The target is a DUF7344 domain-containing protein from the Natrialbaceae, a family of salt-loving archaea. Its site is a glutamate-rich helical stretch with a few nonpolar positions, together with a nearby loop and strand.

Target sequence: MTDDGDGRDGPDCSPSPDGDRQARIDELLAALADVRRRYVLYYLRNEHQASLTETARQVAAWDCDRSPSAVRDETLEGVEIELYHVHLPMLEEADVLEYDERSEQLVFRDPPSLVECCLDQCLDGDLEE

Starting binder, a nanobody (VHH): QVQLQESGGGLVQAGDSLRLSCTTSGSLSSFNALGWFRQAPGEEREFGASISRSGETYYADSVKGRFTISRDNAKNTVYLQMNSLKAEDTAVYYCAAYRRSGGSGGRLFAYWGQGTQVTVSS

Backbone model:
């Protein structure tokens, strides 16, 4: 029998203000838990701003181990669709980039140090020489 | 005016297979890509799979290996074969067709169907 509704006046079990901080960390790590989201961030960290299509081309190039000029249009279109519907919403919610629908530009937002450190640690393993 | 109509949804048990169809009012070859998305109650719409004009496919990790997207240009129909269904696959499944506006530098934008319900009971 698990009855805990006996009217005790003990402290509220609501999350502390630090619970919001922990949720923020989970959000940032979830944003980084995908190689294509990390590729977007590597690219924008260097470029500061780029179109969705330009970003998708570089991501596709890294995925296929090819130069951006060698990326086929159909591969590019598939990556564009995935970025727009899956990855950009997560990255925007994590506040590490901004997507302007009107100009179709992605703008890098200086991320928290947690994200910077993670990107720095993952870079060599993600982008083989 | 582009119209997309999904069909084939229904109630199945975990482990079952199900095939969704999406018929377009226009030629499939007029679109740059076609896709399947899904939306569980209270969730945002989730990418499932896409297929290019030439048949190149992409899959979300959550469905890779279990779902197969395909197209039949003669029937103006795109399919989603769903195998080894799980309770977490319960969602409204949406068909999408993509067209790039303007020239090669234009935006890809999607036309959406109304959706078909898939319910997987344990």
């Amino acid at each position: 029998m698990t009855d805990d509704g006996d009217g005790r006046d003990g402290p509220d079990c609501s999350p502390s203000p630090d619970g919001d901080r922990q949720a923020r960390i989970d959000e940032l790590l979830a944003a980084l838990a995908d190689v294509r989201r990390r590729y977007v961030l590597y690219y924008l960290r260097n470029e500061h701003q780029a179109s969705l299509t330009e970003t998708a081309r570089q991501v596709a190039a890294w995925d296929c181990d090819r130069s951006p000029s060698a990326v086929r249009d159909e591969t590019l279109e598939g990556v564009e669709i995935e970025l727009y519907h899956v990855h950009l919403p997560m990255l925007e919610e994590a506040d590490v980039l901004e997507y302007d629908e009107r100009s179709e530009q992605l703008v890098f937002r200086d991320p928290p140090s947690l994200v910077e450190c993670c990107l720095d640690q993952c870079l060599d393993g993600d982008l083989e020489e | 005016q582009v119209q997309l109509q999904e069909s084939g949804g229904g109630l199945v048990q975990a482990g079952d297979s199900l095939r969704l169809s999406c018929t377009t009012s226009g030629s499939l070859s007029s679109f740059n890509a076609l896709g399947w998305f899904r939306q569980a109650p209270g969730e945002e719409r989730e990418f499932g799979a896409s297929i290019s004009r030439s048949g190149e496919t992409y899959y979300a990790d959550s469905v890779k290996g279990r779902f197969t997207i395909s197209r039949d240009n003669a029937k103006n129909t795109v399919y989603l074969q769903m195998n080894s269904l799980k309770a977490e696959d319960t969602a409204v499944y949406y068909c999408a067709a993509y067209r790039r506006s303007g020239g090669s530098g234009g935006r890809l934008f999607a036309y959406w169907g109304q959706g078909t319900q898939v319910t997987v009971s344990s």

Numbering runs sequentially along each chain, not by an antibody scheme, and residues belong to the binder unless assigned to the target. All structures and binding effects here are computed and would need experiments to confirm them.

At the start, CDR1 meets target Glu77, CDR2 covers target Glu74, Thr75 and Gly78, and CDR3 reaches target Glu80, Ile81, His85, Glu101 and Glu104. Framework aromatics rest against the helix around target His85.

## Trial 1

Ser52His/Arg100Ala/Arg107His/Leu108Arg sharply decreases predicted affinity. In the starting design, Ser52 of CDR2 hydrogen-bonds to target Glu74, the CDR3 arginines pair with target Glu80, Glu101 and Glu104, and Leu108 lies against target Glu77, Glu80 and Ile81. The variant cannot be placed reliably, but removing salt bridges and putting a charge beside an isoleucine are both plausible costs.

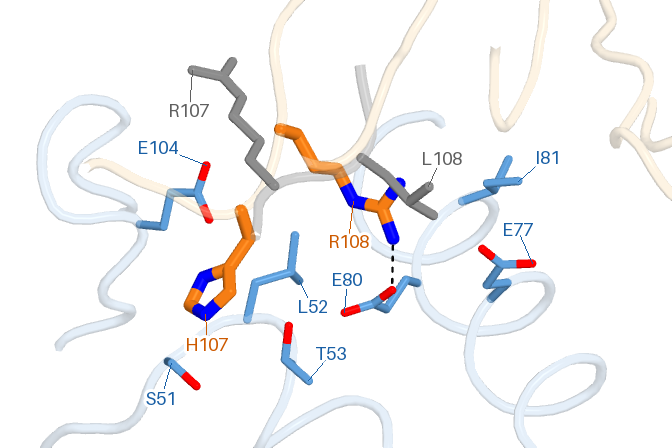
Arg107His and Leu108Arg near target Glu77, Glu80, Ile81 and Glu104, with old side chains gray, new ones orange and target residues blue. The close-ups each come from a single predicted structure, whose polar contacts are dashed; only those that persist from model to model count as bonds in the text.

## Trial 2

With Ser30Gly/Ala33Ile/Thr57Ala/Arg99Leu, predicted affinity decreases. Ala33 in CDR1 only grazes target Ile81, and the other original residues, spread across the three loops, make no lasting contact. The variant's binding geometry is uncertain, so the contacts do not explain the loss.

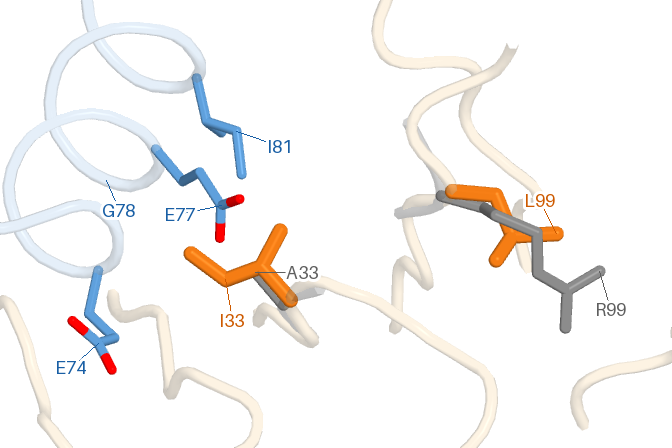
Ala33Ile and Arg99Leu with target Glu74, Glu77, Gly78 and Ile81.

## Trial 3

Ser52Asn/Arg53His/Glu56Thr/Tyr98His produces a large decrease in predicted affinity. In the running best, Ser52 and Glu56 of CDR2 hydrogen-bond to target Glu74 and Thr75, respectively, while Tyr98 of CDR3 touches target Ile81 and hydrogen-bonds to target His85. No dependable complex emerges. The replacements remain polar, but their different shapes may fail to reproduce these bonds.

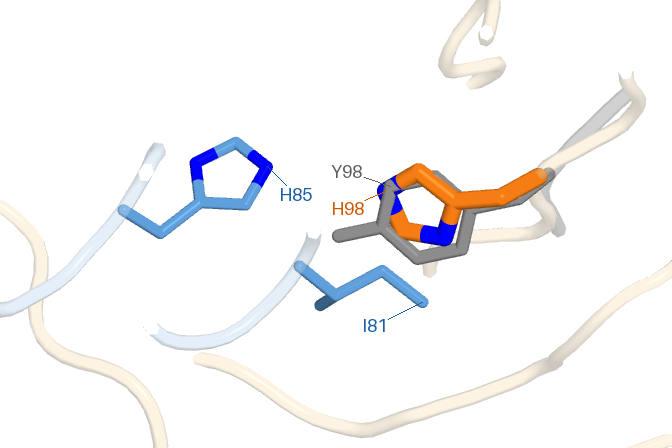
Tyr98His beside target Ile81 and His85.

## Trial 4

Ala110Pro in CDR3 leaves predicted affinity essentially unchanged. Alanine has no stable contact, whereas proline rests against target His85, and Tyr58 gains packing and a hydrogen bond with target Glu82. The extra contacts bring no clear benefit, and the starting design remains the running best.

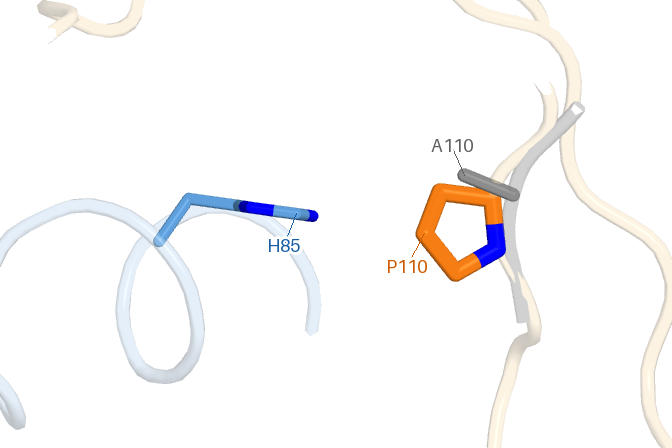
Ala110Pro beside target His85.

## Trial 5

After Ser52Arg/Ser54Arg/Arg100Ala, predicted affinity decreases steeply. Both CDR2 serines originally hydrogen-bond to target Glu74, and Arg100 forms a salt bridge with target Glu80. The variant has no well-defined placement. Although arginine complements an acidic surface, it may be too bulky where the serines approach the helix, and removing Arg100 could add to the loss.

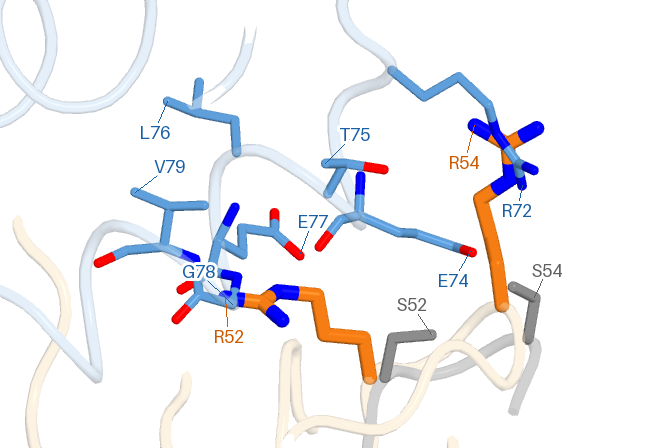
Ser52Arg and Ser54Arg, laid onto the earlier design's pose, near target Glu74, Thr75 and Glu77.

## Trial 6

Asn32Leu/Arg53Asn/Glu56Lys/Tyr58Ile greatly decreases predicted affinity. The replacements remove the Asn32 amide that bonds to target Glu77, reverse the charge of the residue bonded to target Thr75, and take the aromatic ring off target Gly78. Any of these could matter, and the new complex is too uncertain to tell them apart.

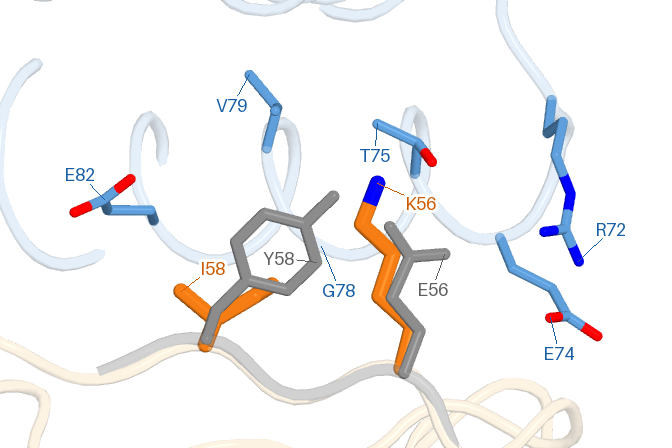
Tyr58Ile and Glu56Lys, laid onto the earlier design's pose, near target Glu74, Thr75, Gly78 and Glu82.

## Trial 7

With Asn32His/Tyr58Arg/Arg107Tyr, predicted affinity increases, and the variant becomes the running best. Arg58 in CDR2 keeps the contact with target Gly78 and adds packing and a salt bridge with target Glu82. His32 touches target Glu77 without the former hydrogen bond, and Tyr107 stays against target Glu104 but gives up arginine's salt bridges. The new ion pair may contribute, though no replacement is isolated.

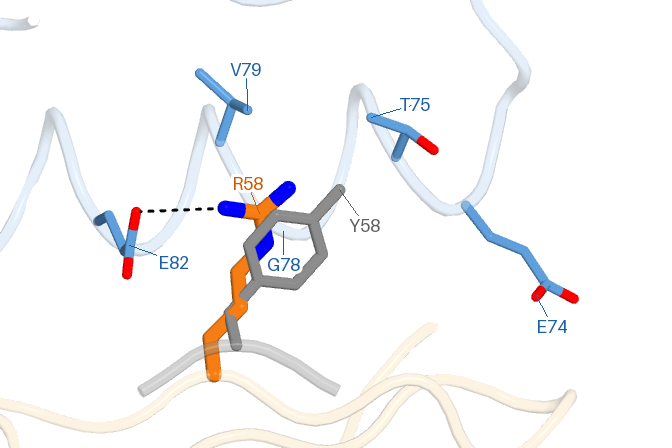
Tyr58Arg with target Thr75, Gly78 and Glu82.

## Trial 8

Tyr107Arg, a return to the starting residue, increases predicted affinity and is carried forward. Like tyrosine, this CDR3 arginine lies against target Glu104, but it also pairs with target Glu101 and hydrogen-bonds to target Tyr84. Elsewhere, Trp112 leaves target His85 and Arg58 comes near the like-charged target Arg36. A positive side chain appears to suit the acidic patch facing position 107, which suggests that the previous gain comes from position 32, position 58 or both.

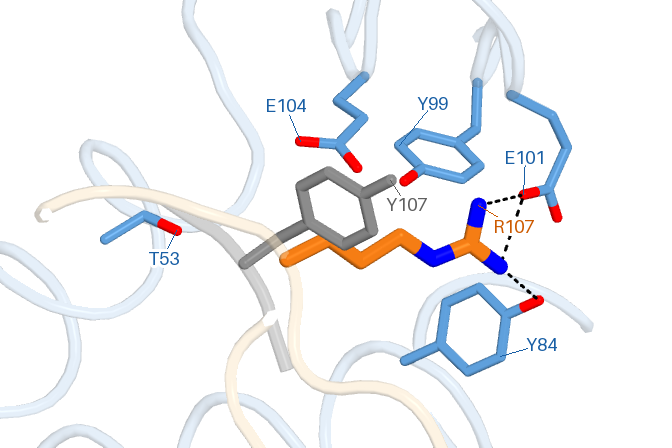
Tyr107Arg among target Tyr84, Glu101 and Glu104.

## Trial 9

Ser52Gly/Arg53Tyr/Ser54Gly/Arg58Lys, all in CDR2, strongly decreases predicted affinity. The serine hydrogen bonds to target Glu74 disappear and the binder sits differently. The Gly52 backbone now bonds to target His85, and Lys58 pairs with target Glu104 where arginine paired with target Glu82. Losing the hydroxyls and adding flexibility may release the loop from its anchor.

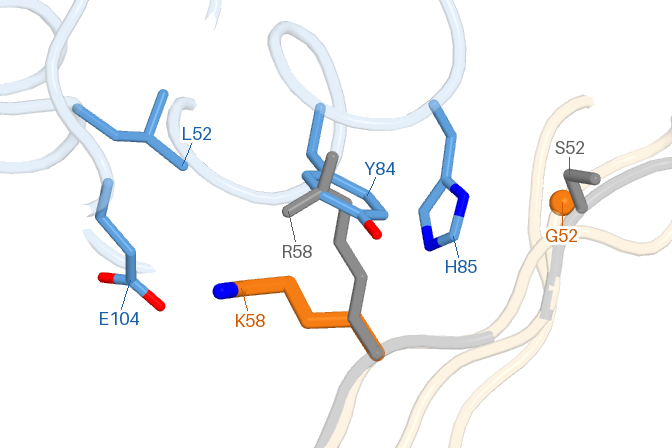
Arg58Lys and Ser52Gly near target Tyr84, His85 and Glu104, with the old binder laid onto the new pose.

## Trial 10

Ala33Ile/Arg58Trp/Tyr98Phe/Arg99Glu greatly increases predicted affinity, and all four replacements enter the running best. Ile33 reaches target Glu77, Gly78 and Ile81, where alanine hardly made contact. Trp58 covers target Thr75 and Gly78, giving up the salt bridge to target Glu82 but also removing a positive charge near target Arg36. Phe98 stays on target Ile81 without the hydrogen bond to target His85, and position 99 still has no stable partner.

Meanwhile, His32 gains a hydrogen bond to target Glu77, and Arg107 trades its salt bridge with target Glu101 for bonds to the backbone of target Glu101 and Arg102. Because glycine leaves open space on a helix, fuller nonpolar coverage around target Gly78 is a plausible explanation. Ala33Ile also appears in trial 2, so a group's outcome is no verdict on each member.

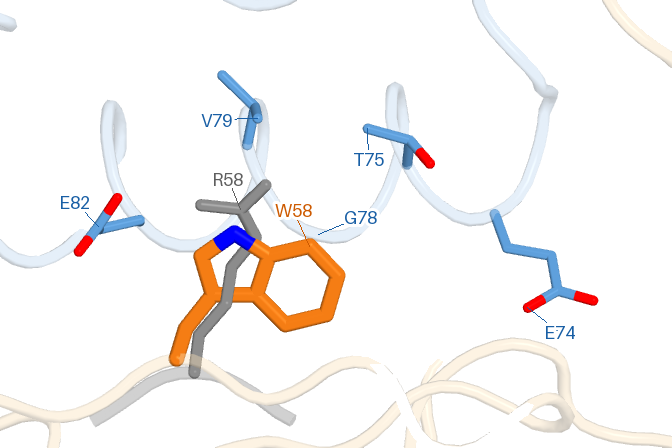
Arg58Trp with target Thr75, Gly78 and Glu82.

## Trial 11

Trp58Tyr alone causes a large decrease in predicted affinity. Tryptophan spans target Thr75 and Gly78, whereas the tyrosine variant cannot be positioned with confidence. This isolates position 58 as important in the running best, probably because the broad indole covers the helix better than a single ring.

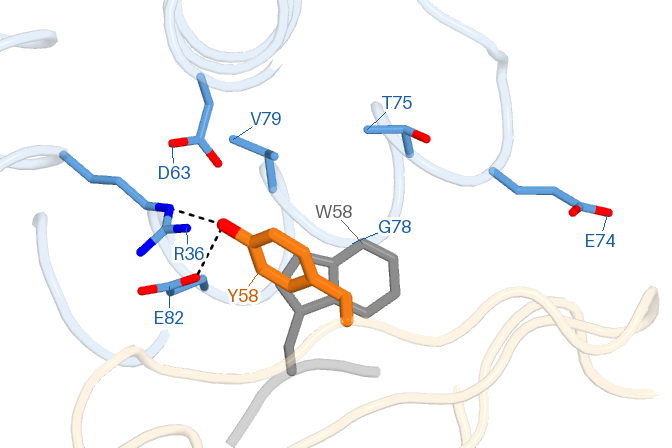
Trp58Tyr near target Arg36, Thr75, Gly78 and Glu82.

## Trial 12

With Ile33Pro/Ser52Val/Leu108Gly, predicted affinity decreases sharply. Pro33 keeps target Glu77 and Ile81 but misses target Gly78, and Val52 touches target Glu74 without a hydrogen bond. Gly108 loses leucine's packing along the helix and merely brushes target Tyr84. The binder shifts and His32 leaves target Glu77, consistent with a looser fit across all three loops.

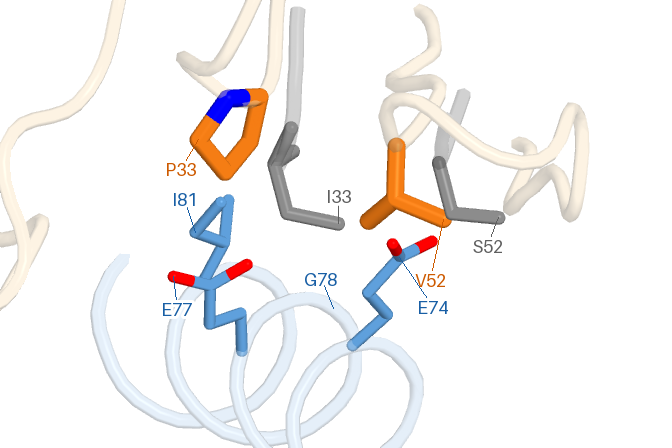
Ile33Pro and Ser52Val with target Glu74, Glu77, Gly78 and Ile81.

## Trial 13

His32Asn/Trp58Tyr/Arg107Ser decreases predicted affinity by a wide margin. Asn32 preserves the contacts with target Glu77, but Tyr58 misses target Thr75 and Ile33 loses target Gly78. Ser107 hydrogen-bonds to target Glu104 in place of arginine's salt bridge, packing and backbone bonds. A new ion pair between Glu56 and target Arg72 apparently cannot compensate.

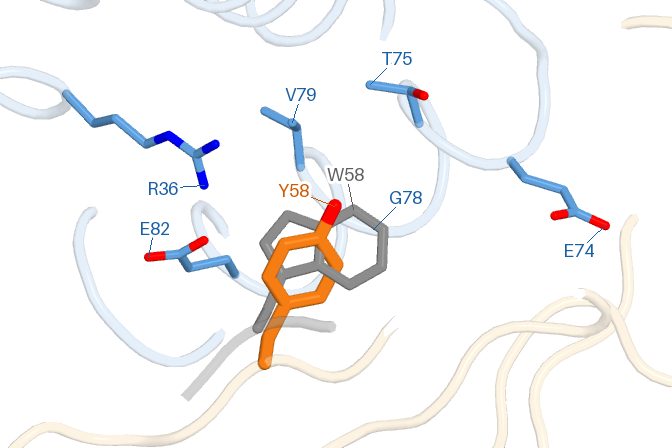
Trp58Tyr with target Glu74, Thr75, Gly78 and Glu82.

## Trial 14

Arg53Phe/Glu56Phe/Phe98Tyr/Leu108Pro brings a steep decrease in predicted affinity. In the running best, Glu56 bonds to target Thr75, while Phe98 and Leu108 both lie against target Ile81. The variant's contacts are unresolved, but a phenylalanine side chain cannot supply that hydrogen bond, and proline may distort CDR3.

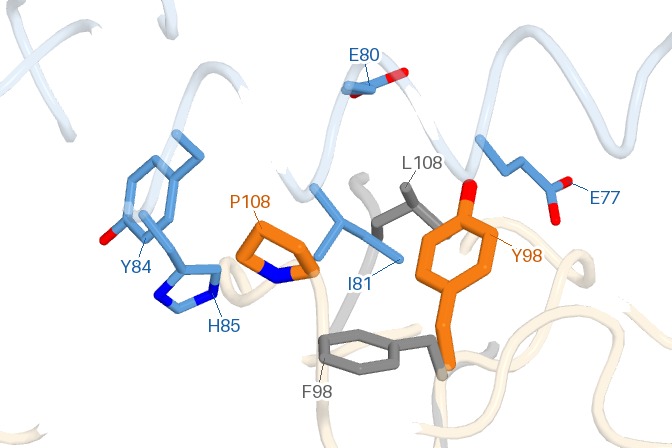
Leu108Pro and Phe98Tyr, laid onto the earlier design's pose, near target Glu80, Ile81 and His85.

## Trial 15

Following His32Tyr/Trp58Leu/Arg100Asn, predicted affinity decreases greatly. In the running best, His32 bonds to target Glu77, Trp58 covers target Thr75 and Gly78, and Arg100 pairs with target Glu77 and Glu80. No reliable arrangement is found for the variant. Loss of the indole and of the positive charge are both likely contributors.

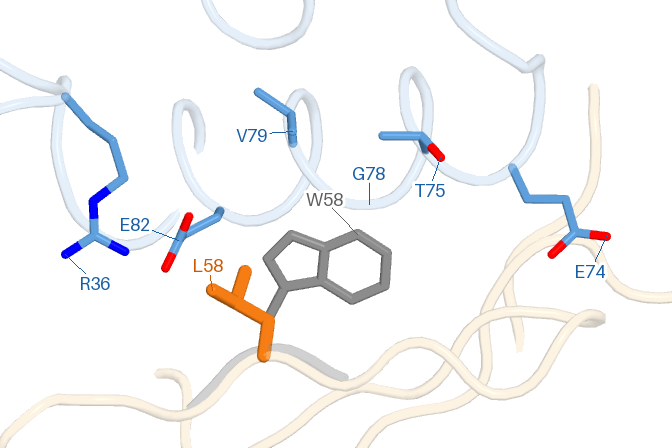
Trp58Leu, laid onto the earlier design's pose, near target Thr75, Gly78 and Val79.

## Trial 16

Arg53His/Ser54Pro/Trp58Phe strongly decreases predicted affinity. Arg53 only skims target Glu74, but Ser54 bonds to it through both backbone and side chain. Proline has neither a backbone NH nor a hydroxyl, and phenylalanine offers less surface than tryptophan. These remain possible causes, since the variant's placement is uncertain.

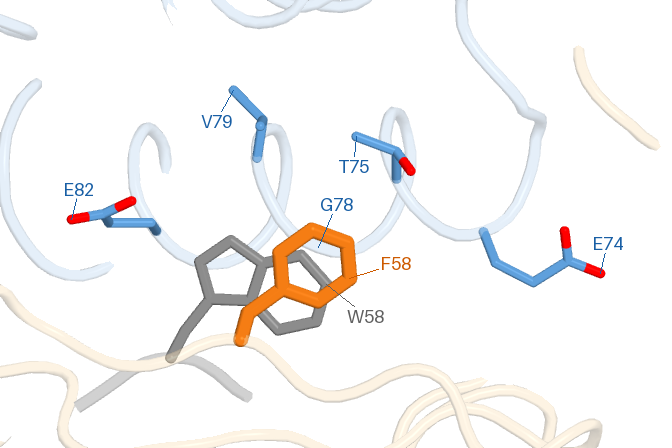
Trp58Phe with target Glu74, Thr75 and Gly78.

## Trial 17

His32Asn/Trp58Tyr/Phe98Tyr restores three starting residues, and predicted affinity decreases sharply. Asn32 still bonds to target Glu77, and Tyr98 recovers the hydrogen bond to target His85. Tyr58 lies against target Gly78 and Glu82, but neither it nor Glu56 now packs against target Thr75. Given trial 11, removing the tryptophan could be enough to explain the result.

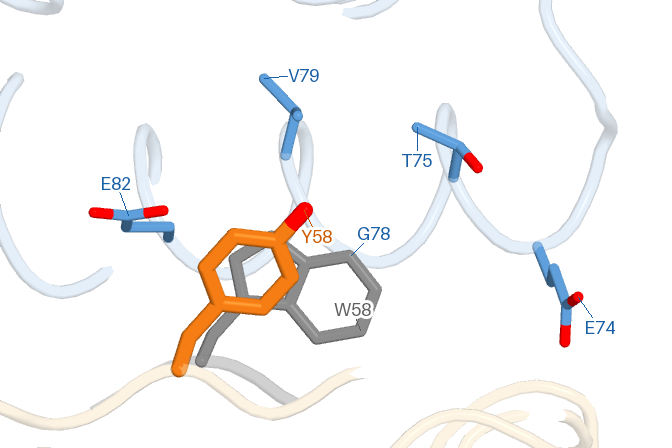
Trp58Tyr beside target Thr75, Gly78 and Glu82.

## Trial 18

Phe98Met in CDR3 leads to a large decrease in predicted affinity. Methionine keeps target Ile81 and also reaches target Glu77, but the binder shifts. Ile33 leaves target Gly78, Ser54 loses its side-chain bond to target Glu74, and Arg100 separates from target Glu77. New contacts, including a salt bridge from Asp61 to target Arg37, do not make up the difference. The rigid ring may hold the surrounding interface in register better than a flexible chain.

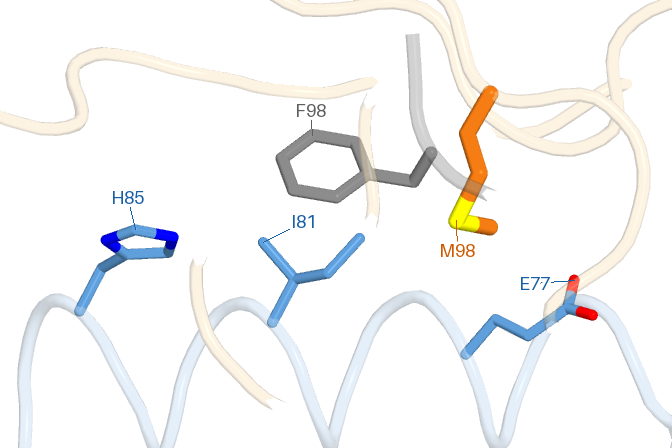
Phe98Met with target Glu77, Ile81 and His85.

## The final design

The best design overall comes from trial 10, with predicted affinity far above the start. It carries Asn32His/Ala33Ile/Tyr58Trp/Tyr98Phe/Arg99Glu, and its interface is modelled with confidence.

Final sequence: QVQLQESGGGLVQAGDSLRLSCTTSGSLSSFHILGWFRQAPGEEREFGASISRSGETWYADSVKGRFTISRDNAKNTVYLQMNSLKAEDTAVYYCAAFERSGGSGGRLFAYWGQGTQVTVSS

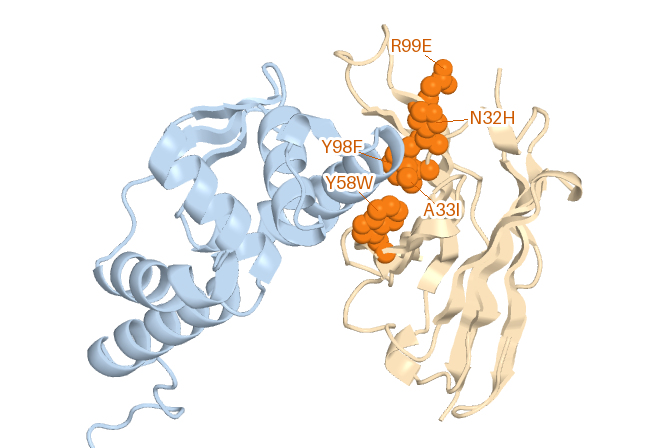
The whole final complex, with the target pale blue, the binder pale orange and side chains that differ from the start as orange spheres.

## What the predictions favor

The predictions favor nonpolar coverage of the target helix from Thr75 through Gly78 to Ile81. Single replacements support tryptophan over tyrosine at binder position 58 and phenylalanine over methionine at 98. Ile33 and Leu108 extend this surface, though they are tested only in combinations. Framework Phe37 and Phe47, never varied, cover target His85 and Val86.

Around that core, the favored side chains complement the target's acids. Arg107, facing target Glu104 and the adjoining loop, is directly preferred over tyrosine. Contacts and grouped replacements also point to a positive Arg100 for target Glu77 and Glu80, small hydrogen-bonding serines at 52 and 54 for target Glu74, and polar partners at 32 and 56 for target Glu77 and Thr75.

The predictions argue against shrinking Trp58 or exchanging the Phe98 ring for a flexible chain and, less directly, against replacing those serines, Arg100 or Leu108. Added positive charge is no guarantee on this acidic site, and a new salt bridge can accompany lower predicted affinity when packing on the helix is disturbed.